# An antibody interface with a Caballeronia sensor kinase

The target is a PAS/PAC sensor hybrid histidine kinase from Caballeronia, possibly a single domain of it.

Target sequence: MVRVLVVDDEPAIADSLSIILKDAGYEVASAADGRSALAMATEWRPDIILSDLTMPRMGGEELLRRLKRTHALAHVPMIAMSALAPRAGLGFAGFLQKPFSILAMLKLIKKTAS

Starting antibody Fv, each chain numbered sequentially: VH: EVQLVESGGGLVKPGGSLKLSCTASGFTFSNYDMSWVRQTPEKRLEWVAFINYKLGNKYYPDTVKGRFTISRDNAENTLYLQMSSLKSEDTAIYYCARHKALSFKYWGLGTTLTVSS VL: DIQMTQSPSSLSASLGGRVTITCKASQDIYDKLAWYQHKPGKGPRLLIHYASKLLPGIPSRFSGSGSGRDYSFSISNLEPEDVATYYCLQEEGPYSFGAGTKLELK

Backbone model:
Amino acid sequence: MVRVLVVDDEPAIADSLSIILKDAGYEVASAADGRSALAMATEWRPDIILSDLTMPRMGGEELLRRLKRTHALAHVPMIAMSALAPRAGLGFAGFLQKPFSILAMLKLIKKTAS
Amino acid sequence: EVQLVESGGGLVKPGGSLKLSCTASGFTFSNYDMSWVRQTPEKRLEWVAFINYKLGNKYYPDTVKGRFTISRDNAENTLYLQMSSLKSEDTAIYYCARHKALSFKYWGLGTTLTVSS
Amino acid sequence: DIQMTQSPSSLSASLGGRVTITCKASQDIYDKLAWYQHKPGKGPRLLIHYASKLLPGIPSRFSGSGSGRDYSFSISNLEPEDVATYYCLQEEGPYSFGAGTKLELK
Repeated sequence: MVRVLVVDDEPAIADSLSIILKDAGYEVASAADGRSALAMATEWRPDIILSDLTMPRMGGEELLRRLKRTHALAHVPMIAMSALAPRAGLGFAGFLQKPFSILAMLKLIKKTAS
Repeated sequence: EVQLVESGGGLVKPGGSLKLSCTASGFTFSNYDMSWVRQTPEKRLEWVAFINYKLGNKYYPDTVKGRFTISRDNAENTLYLQMSSLKSEDTAIYYCARHKALSFKYWGLGTTLTVSS
Repeated sequence: DIQMTQSPSSLSASLGGRVTITCKASQDIYDKLAWYQHKPGKGPRLLIHYASKLLPGIPSRFSGSGSGRDYSFSISNLEPEDVATYYCLQEEGPYSFGAGTKLELK
């Protein structure tokens, strides 16, 4: 079962995405910021991270940088969720522009997990 | 029941080469990140190589980069360390280690490399 | 690169006693710290990971704590089997170990 870590500081969004992803057959965990996401990724070892970019303390770009420099986590693809596309070349595996459809999200996750 | 057995250590002159092997059993070898870690005569532990299970990405500290190459053969459940341009500072007991998350959870008993003129 | 300063380099303590070993990182390592026990003729044994999480099968008299740059490891109710060298390992960047602490019984 593919493991998806959802990172978003808004609990209502994280809960909604988690329900949708669980219904789609994914195992799901969530974190409210980049620091807690990093701790969760270390222990739980997600196959994919779906993360908002703007979060308190540690945002999605910093989370990506820390994942990439951690040898055991550097292979984990990270999909950005944001109103604006992240800068090119940062190393996100994909991007979901807000607002995005459930279908677009599920297609991108399936493509990225394969 | 996880077992890691290192072999191939020995005495080598400076500038020489040697290839270490580590045979794994008791787990699905292809599912785990693997490393080599060494203990010097001064009893210091030093990580020397890492290989990712999924993409095969390899990482080394600067002290051995360009001289050591980690590789794996998943069909033979075997991890390798090819060492070249050996220096006296490379004298150590070399351990094969299987990762759990970030940590080195399972270790072999080690194989000894001595680099001496 | 991240340097780990481990102290003390050696300890001598009585059976049933308590010891504490410390490791200080040169920068924040975000709790990515492990503690190992190493006895001659054997591979190192992982005791604690992520600063404070005890591995299954490790006695509860072993404990770890700390955050940021400052980490501690303690053994309570010392037993003869605890004679070993203990190492911390930071896992935030390229792996680096503390220099080790040799524990002996009086």

All structures here are modelled, so every effect on binding is a prediction rather than a measurement.

## The heavy-chain loops and their neighbours

With heavy Asp33Glu in place, predicted binding is about the same as for the starting design, which remains the baseline. Both acids, in CDR-H1, form a salt bridge with target Arg45, suggesting that either length can reach it. The backbone of heavy Ala101 gains a hydrogen bond to that arginine, while heavy Asn52 loses contact with target His75.

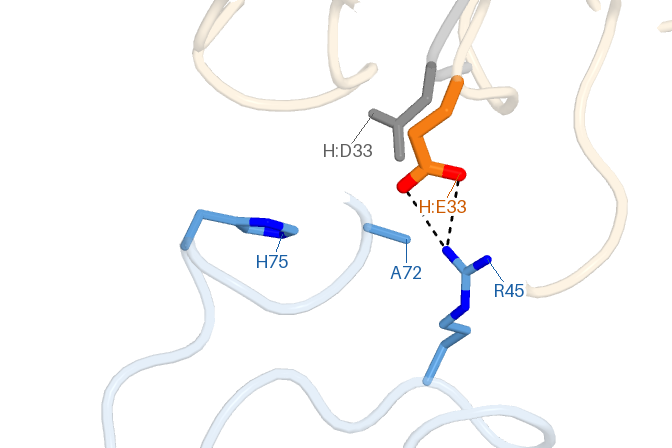
Heavy Asp33Glu beside target Arg45, Ala72 and His75, with the old side chain gray, the new one orange and target residues blue. Throughout, dashed lines are the polar contacts of just the one model drawn; the text follows the consensus of the predictions, so the two can differ.

Against the target, the heavy Phe50Met/Asn52Ser plus light Tyr50His form is predicted to perform worse than the baseline. Originally, heavy Phe50 rests against target His71 and Ala72, heavy Asn52 against target His75, and light Tyr50 against target Ala39 and Thr42. The variant yields no reliable binding arrangement, and the loss cannot be assigned to any one replacement.

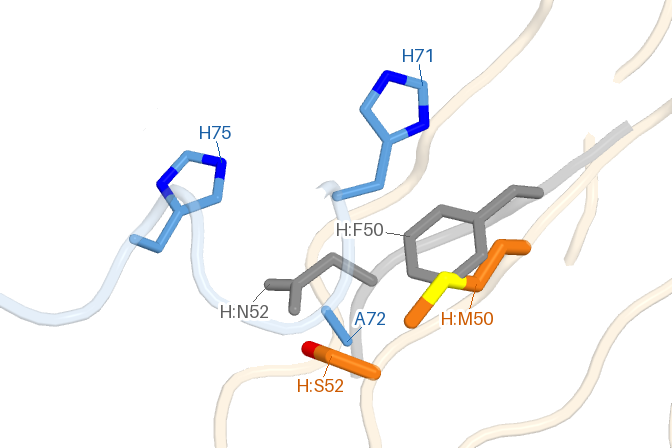
Heavy Phe50Met/Asn52Ser near target His71, Ala72 and His75.

By the model's reckoning, the heavy Leu102Ile variant is a stronger binder and becomes the baseline. Leucine at this CDR-H3 position touches target Thr42 and Thr70; isoleucine keeps both and adds Ala72 and Leu73. Branching nearer the backbone probably fits this junction of helix and loop better. Heavy Tyr53 and Ala101 also meet target Arg45 and Glu43, respectively, and light Asp31 pairs with target Arg35, although light Tyr30 loses its hydrogen bond to target Arg66.

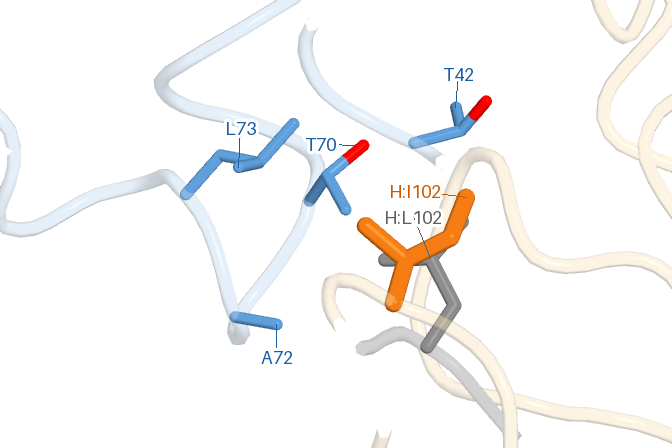
Heavy Leu102Ile among target Thr42, Thr70, Ala72 and Leu73.

## Light-chain loops along the target helices

Light Lys32Gln likely tightens binding in the model and is carried forward. The CDR-L1 lysine lies against target Leu38 and hydrogen-bonds to Thr70 and the backbone of Arg66. Glutamine gives up the backbone bond, keeps the other contacts and reaches target Thr42. A neutral amide may suit this site because it still forms hydrogen bonds without placing positive charge near the target's arginines.

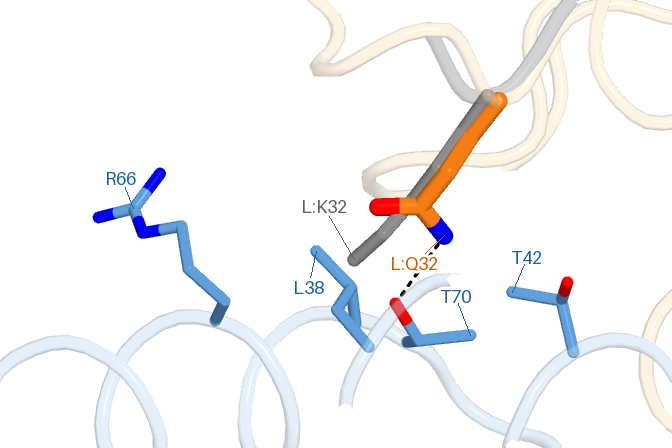
Light Lys32Gln with target Leu38, Thr42, Arg66 and Thr70.

With light Pro94Val in place, computed binding is weaker than for the baseline. Proline and valine alike only graze target Arg69 and His71 from CDR-L3. The losses are remote: hydrogen bonds disappear between the heavy Asn31 backbone and target Arg45, and between heavy Asn52 and target His75. The local contacts do not explain why.

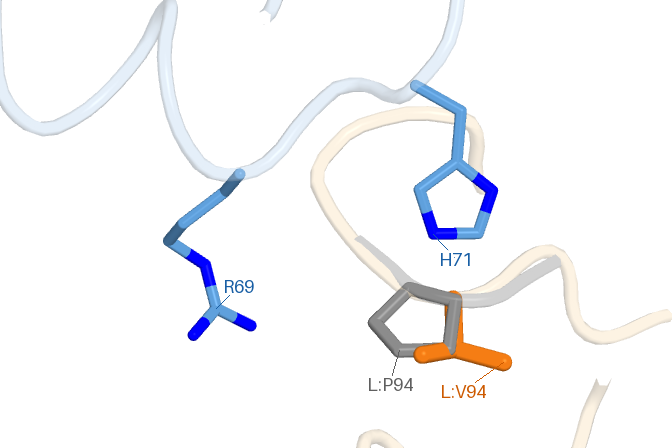
Light Pro94Val beside target Arg69 and His71.

The heavy Asp33Thr plus light Glu91Asp/Gly93Ser form is predicted to perform far worse than the baseline, and no dependable complex emerges. Threonine cannot reproduce the salt bridge from heavy Asp33 to target Arg45. Light Glu91 and Gly93 only brush target Thr70 and Arg69, respectively, but might help shape CDR-L3. Either change in charge or change in loop shape could be responsible.

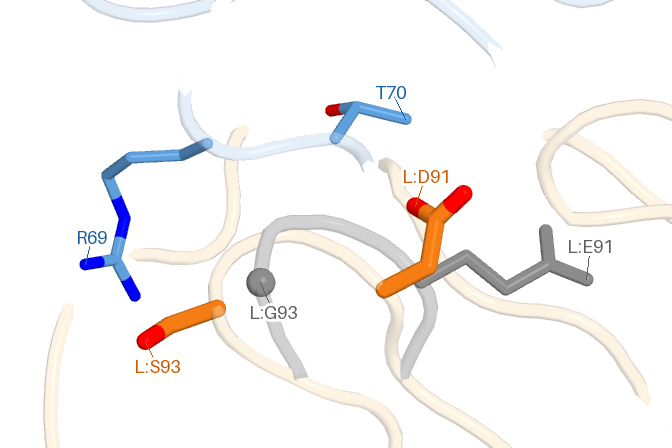
Light Glu91Asp/Gly93Ser laid onto the earlier design's pose, near target Arg69 and Thr70.

By the model's reckoning, the light Tyr30Trp variant is a weaker binder than the baseline. The CDR-L1 tyrosine lies against target Arg35, Leu38, Met58 and Arg66. Tryptophan retains these except Leu38, and heavy Leu55 separates from target His75. The larger ring may fit poorly between the target helices.

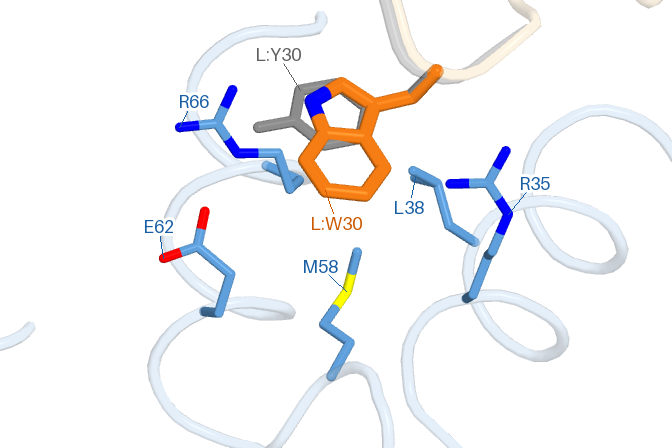
Light Tyr30Trp with target Arg35, Leu38, Met58, Glu62 and Arg66.

## Around target Arg45, Arg69 and the histidine loop

Heavy Asn52Gly/Tyr53Arg/Tyr59Arg, all in CDR-H2, gives far looser predicted binding than the baseline. Glycine forfeits the packing and hydrogen bond of Asn52 with target His75, although heavy Asn57 takes up both. Arg53 still lies against target Arg45, as the tyrosine did, and gains a salt bridge to target Asp47, but brings like charges together. Arg59 retains contact with target His71. The heavy Asn31 backbone bond to target Arg45 and the heavy Leu55 contact with target His75 are lost. Repulsion may contribute, though no replacement is isolated.

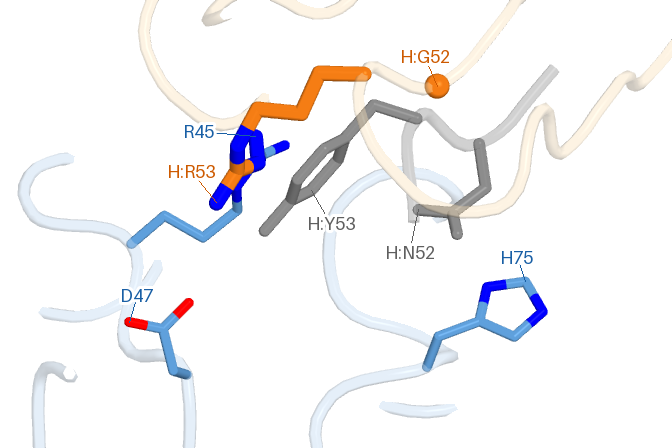
Heavy Asn52Gly/Tyr53Arg near target Arg45, Asp47 and His75.

With light Pro94Arg in place, modelled binding is about the same, and the baseline keeps its proline. Where proline skims target Arg69 and His71, arginine skims only His71. Elsewhere, light Asp28 gains a salt bridge to target Arg35. The long, flexible side chain may be tolerated because it can turn its charge away from the target.

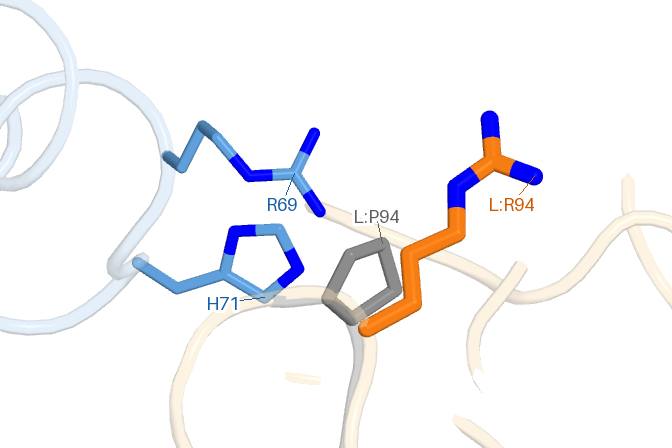
Light Pro94Arg beside target Arg69 and His71.

Against the target, the heavy Asn31Glu plus light Tyr50Met/Glu92Phe form is expected to perform far worse than the baseline, and the model cannot place it confidently. In the baseline, the heavy Asn31 backbone bonds to target Arg45, and light Tyr50 covers target Ala39 and Thr42. Light Glu92 forms salt bridges with target Arg66 and Arg69, plus a backbone hydrogen bond to Thr70. Phenylalanine cannot supply those charge pairs, a plausible but unproven cause.

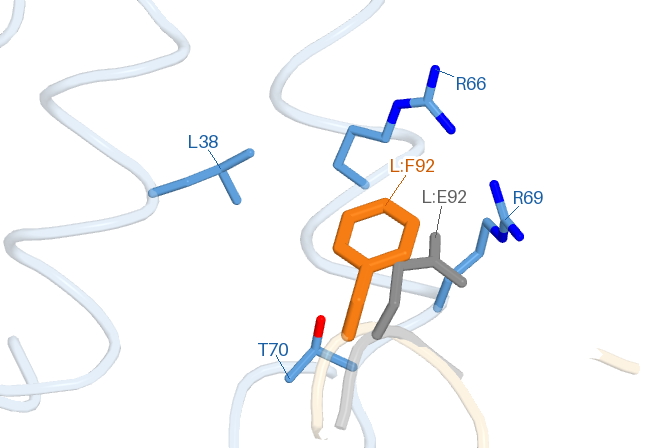
Light Glu92Phe with target Leu38, Arg66, Arg69 and Thr70.

## Light positions 30 and 94

By the model's reckoning, the light Tyr30His variant is a far weaker binder than the baseline. With no reliable pose, there are no new contacts to compare. Histidine's smaller, more polar ring probably substitutes poorly for tyrosine against target Leu38, Met58 and the side chains of Arg35 and Arg66.

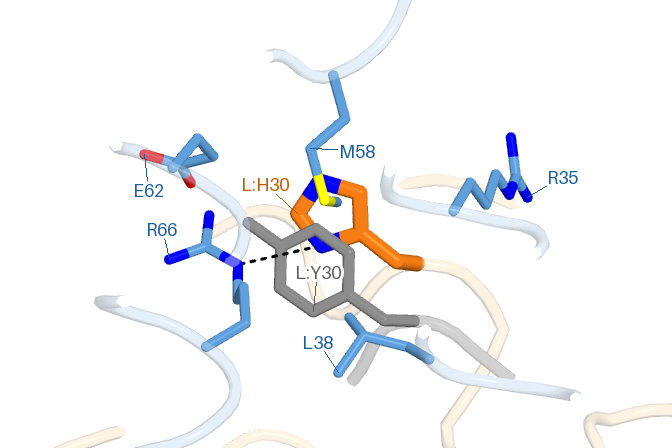
Light Tyr30His near target Arg35, Leu38, Met58, Glu62 and Arg66.

Light Pro94Asp is predicted to bind more tightly and joins the baseline. Proline's glancing contact with target Arg69 and His71 gives way to a hydrogen bond with His71, while light Glu92 loses its backbone bond to target Thr70. Neither valine nor arginine makes the His71 bond, so the benefit probably comes from a short, well-placed hydrogen-bond acceptor.

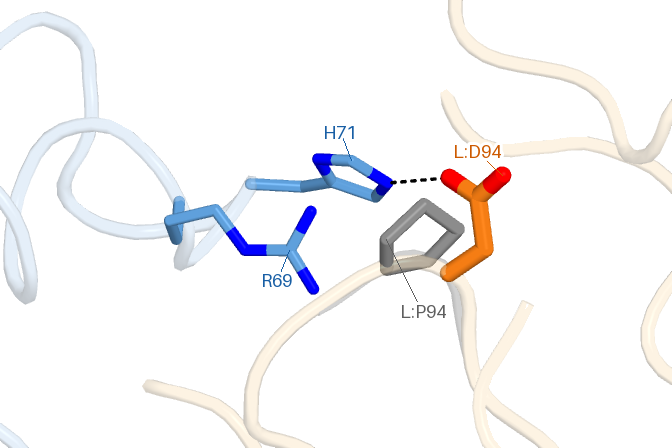
Light Pro94Asp beside target Arg69 and His71.

With light Tyr30Ile in place, predicted binding is weaker than for the baseline. Tyrosine now rests on target Met58 and Arg66; isoleucine touches Arg35, Leu38 and Arg66 but misses Met58. Heavy Ala101 also parts from target Glu43. Since tryptophan reaches Met58 and still fares worse, no single contact explains this position, and tyrosine's overall size and shape seem to matter.

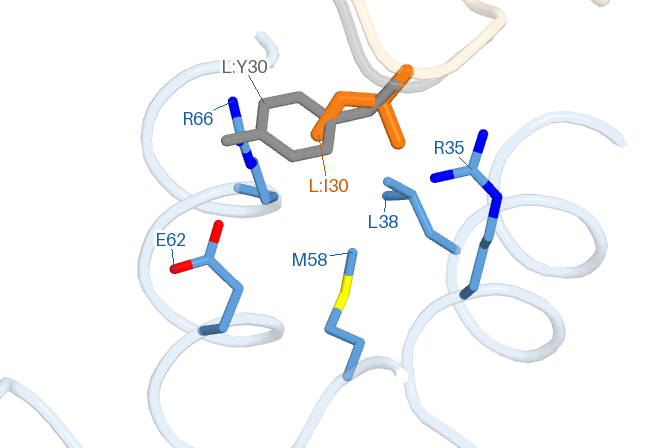
Light Tyr30Ile with target Arg35, Leu38, Met58, Glu62 and Arg66.

## Both chains near target His71 and Glu43

The heavy Asp33Glu/Tyr59Lys plus light Asp94Pro form performs far worse than the baseline in the model. Heavy Asp33 by now only brushes target Ala72, and glutamate restores the salt bridge to target Arg45. Lys59 touches target His71, as tyrosine did, while proline removes the light-chain hydrogen bond to that histidine. Light Glu92 regains its backbone bond to target Thr70, and heavy Lys54 leaves target His75. Reversing the favourable aspartate replacement probably contributes, and losing the aromatic ring may add to the cost.

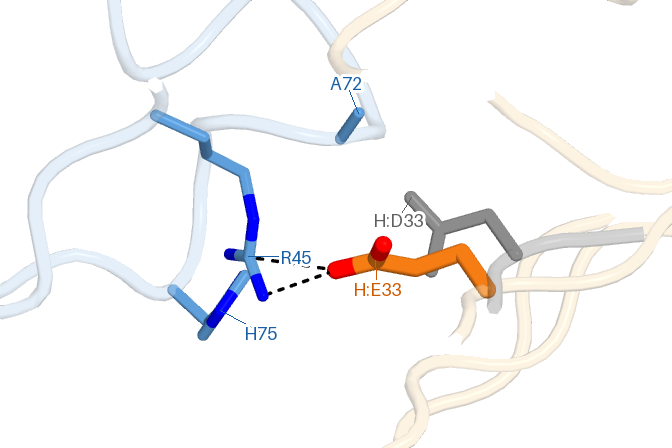
Heavy Asp33Glu near target Arg45, Ala72 and His75.

By the model's reckoning, the light Gly93Glu variant is a far weaker binder than the baseline. Glycine scarcely meets target Arg69 and His71, whereas glutamate forms a salt bridge with Arg69. However, light Glu92 stops packing against that arginine, and light Lys53 loses its salt bridge to target Glu43, which instead hydrogen-bonds to light His49. The CDR-L3 loop may need glycine's backbone freedom, or may be crowded with acids; the contacts alone do not account for so large a drop.

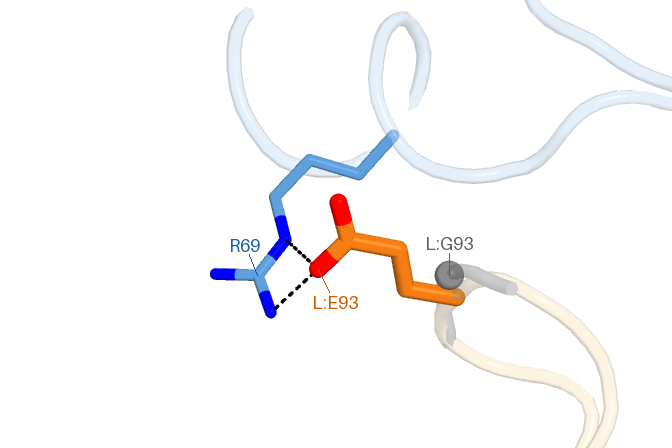
Light Gly93Glu beside target Arg69.

Heavy Phe50Gly likely loosens binding relative to the baseline, according to the model. The CDR-H2 phenylalanine presses against target His71 and Ala72, while glycine makes no lasting contact. Heavy Ala101 also loses touch with target Glu43. Removing the ring probably leaves a gap under the target loop.

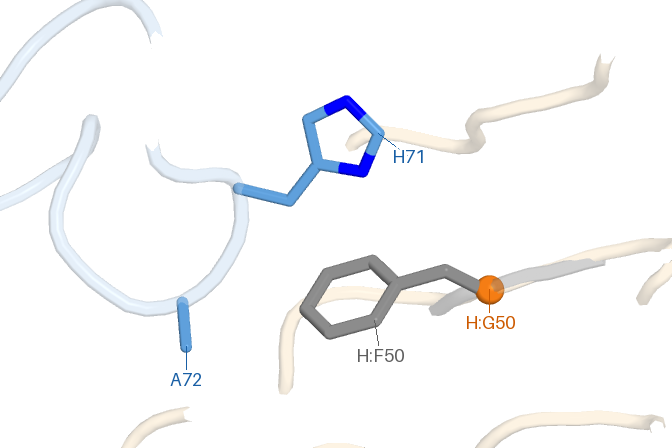
Heavy Phe50Gly near target His71 and Ala72.

With heavy Lys100Arg/Ala101Gly plus light Asp31Asn in place, predicted binding is stronger than for the baseline, and all three replacements are kept. In CDR-H3, Lys100 only grazes target Thr42, whereas arginine packs against target Glu43 and forms a salt bridge with it; light Lys53 loses its own. Glycine gives up alanine's close packing on target Thr42 and Glu43, and the backbone of heavy Ile102 gains a hydrogen bond to the Thr42 backbone. Light Asn31 loses the aspartate's faint contact with target Arg35. Arginine's reach and glycine's flexibility may work together, but their contributions cannot be separated.

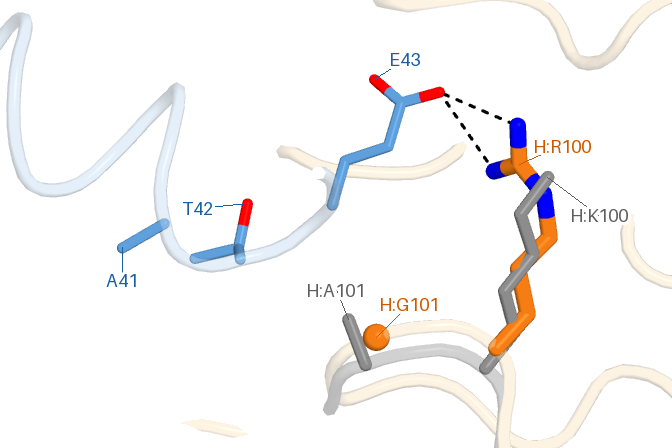
Heavy Lys100Arg/Ala101Gly with target Ala41, Thr42 and Glu43.

## What the target favours

The best design carries heavy Lys100Arg/Ala101Gly/Leu102Ile and light Asp31Asn/Lys32Gln/Pro94Asp. It is predicted to bind far better than the starting antibody, with a confidently modelled interface.

Final sequences: VH: EVQLVESGGGLVKPGGSLKLSCTASGFTFSNYDMSWVRQTPEKRLEWVAFINYKLGNKYYPDTVKGRFTISRDNAENTLYLQMSSLKSEDTAIYYCARHRGISFKYWGLGTTLTVSS VL: DIQMTQSPSSLSASLGGRVTITCKASQDIYNQLAWYQHKPGKGPRLLIHYASKLLPGIPSRFSGSGSGRDYSFSISNLEPEDVATYYCLQEEGDYSFGAGTKLELK

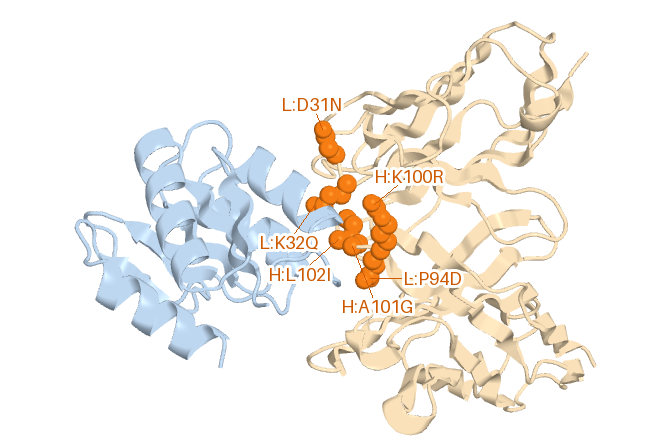
The whole final complex, with the target pale blue, the binder pale orange and side chains that differ from the start shown as orange spheres.

At the junction of target Thr42, Thr70, Ala72 and Leu73, the predictions favour isoleucine at heavy 102, with a neutral amide at light 32 beside target Leu38 and Thr70. Target His71 is best served by an aromatic ring at heavy 50 and a short acceptor, aspartate, at light 94. Heavy Trp47, heavy Tyr59 and light Tyr95 also surround it, while heavy Asn52, Lys54 and Leu55 hold target His75.

Along the target helices, the favoured design keeps tyrosine at light 30 against Arg66 and at light 50 against Ala39 and Thr42. It pairs light Glu92 with target Arg66 and Arg69, and heavy Arg100 with target Glu43, although neither pairing is tested alone.

The predictions argue against tryptophan, histidine or isoleucine at light 30, valine at light 94, glutamate at light 93 and removal of the heavy Phe50 ring. Positive charge beside target Arg45 is also suspect, on evidence from a combined variant. A new salt bridge alone does not promise better predicted binding here; replacements fare best when they suit the local shape and preserve the packing around them.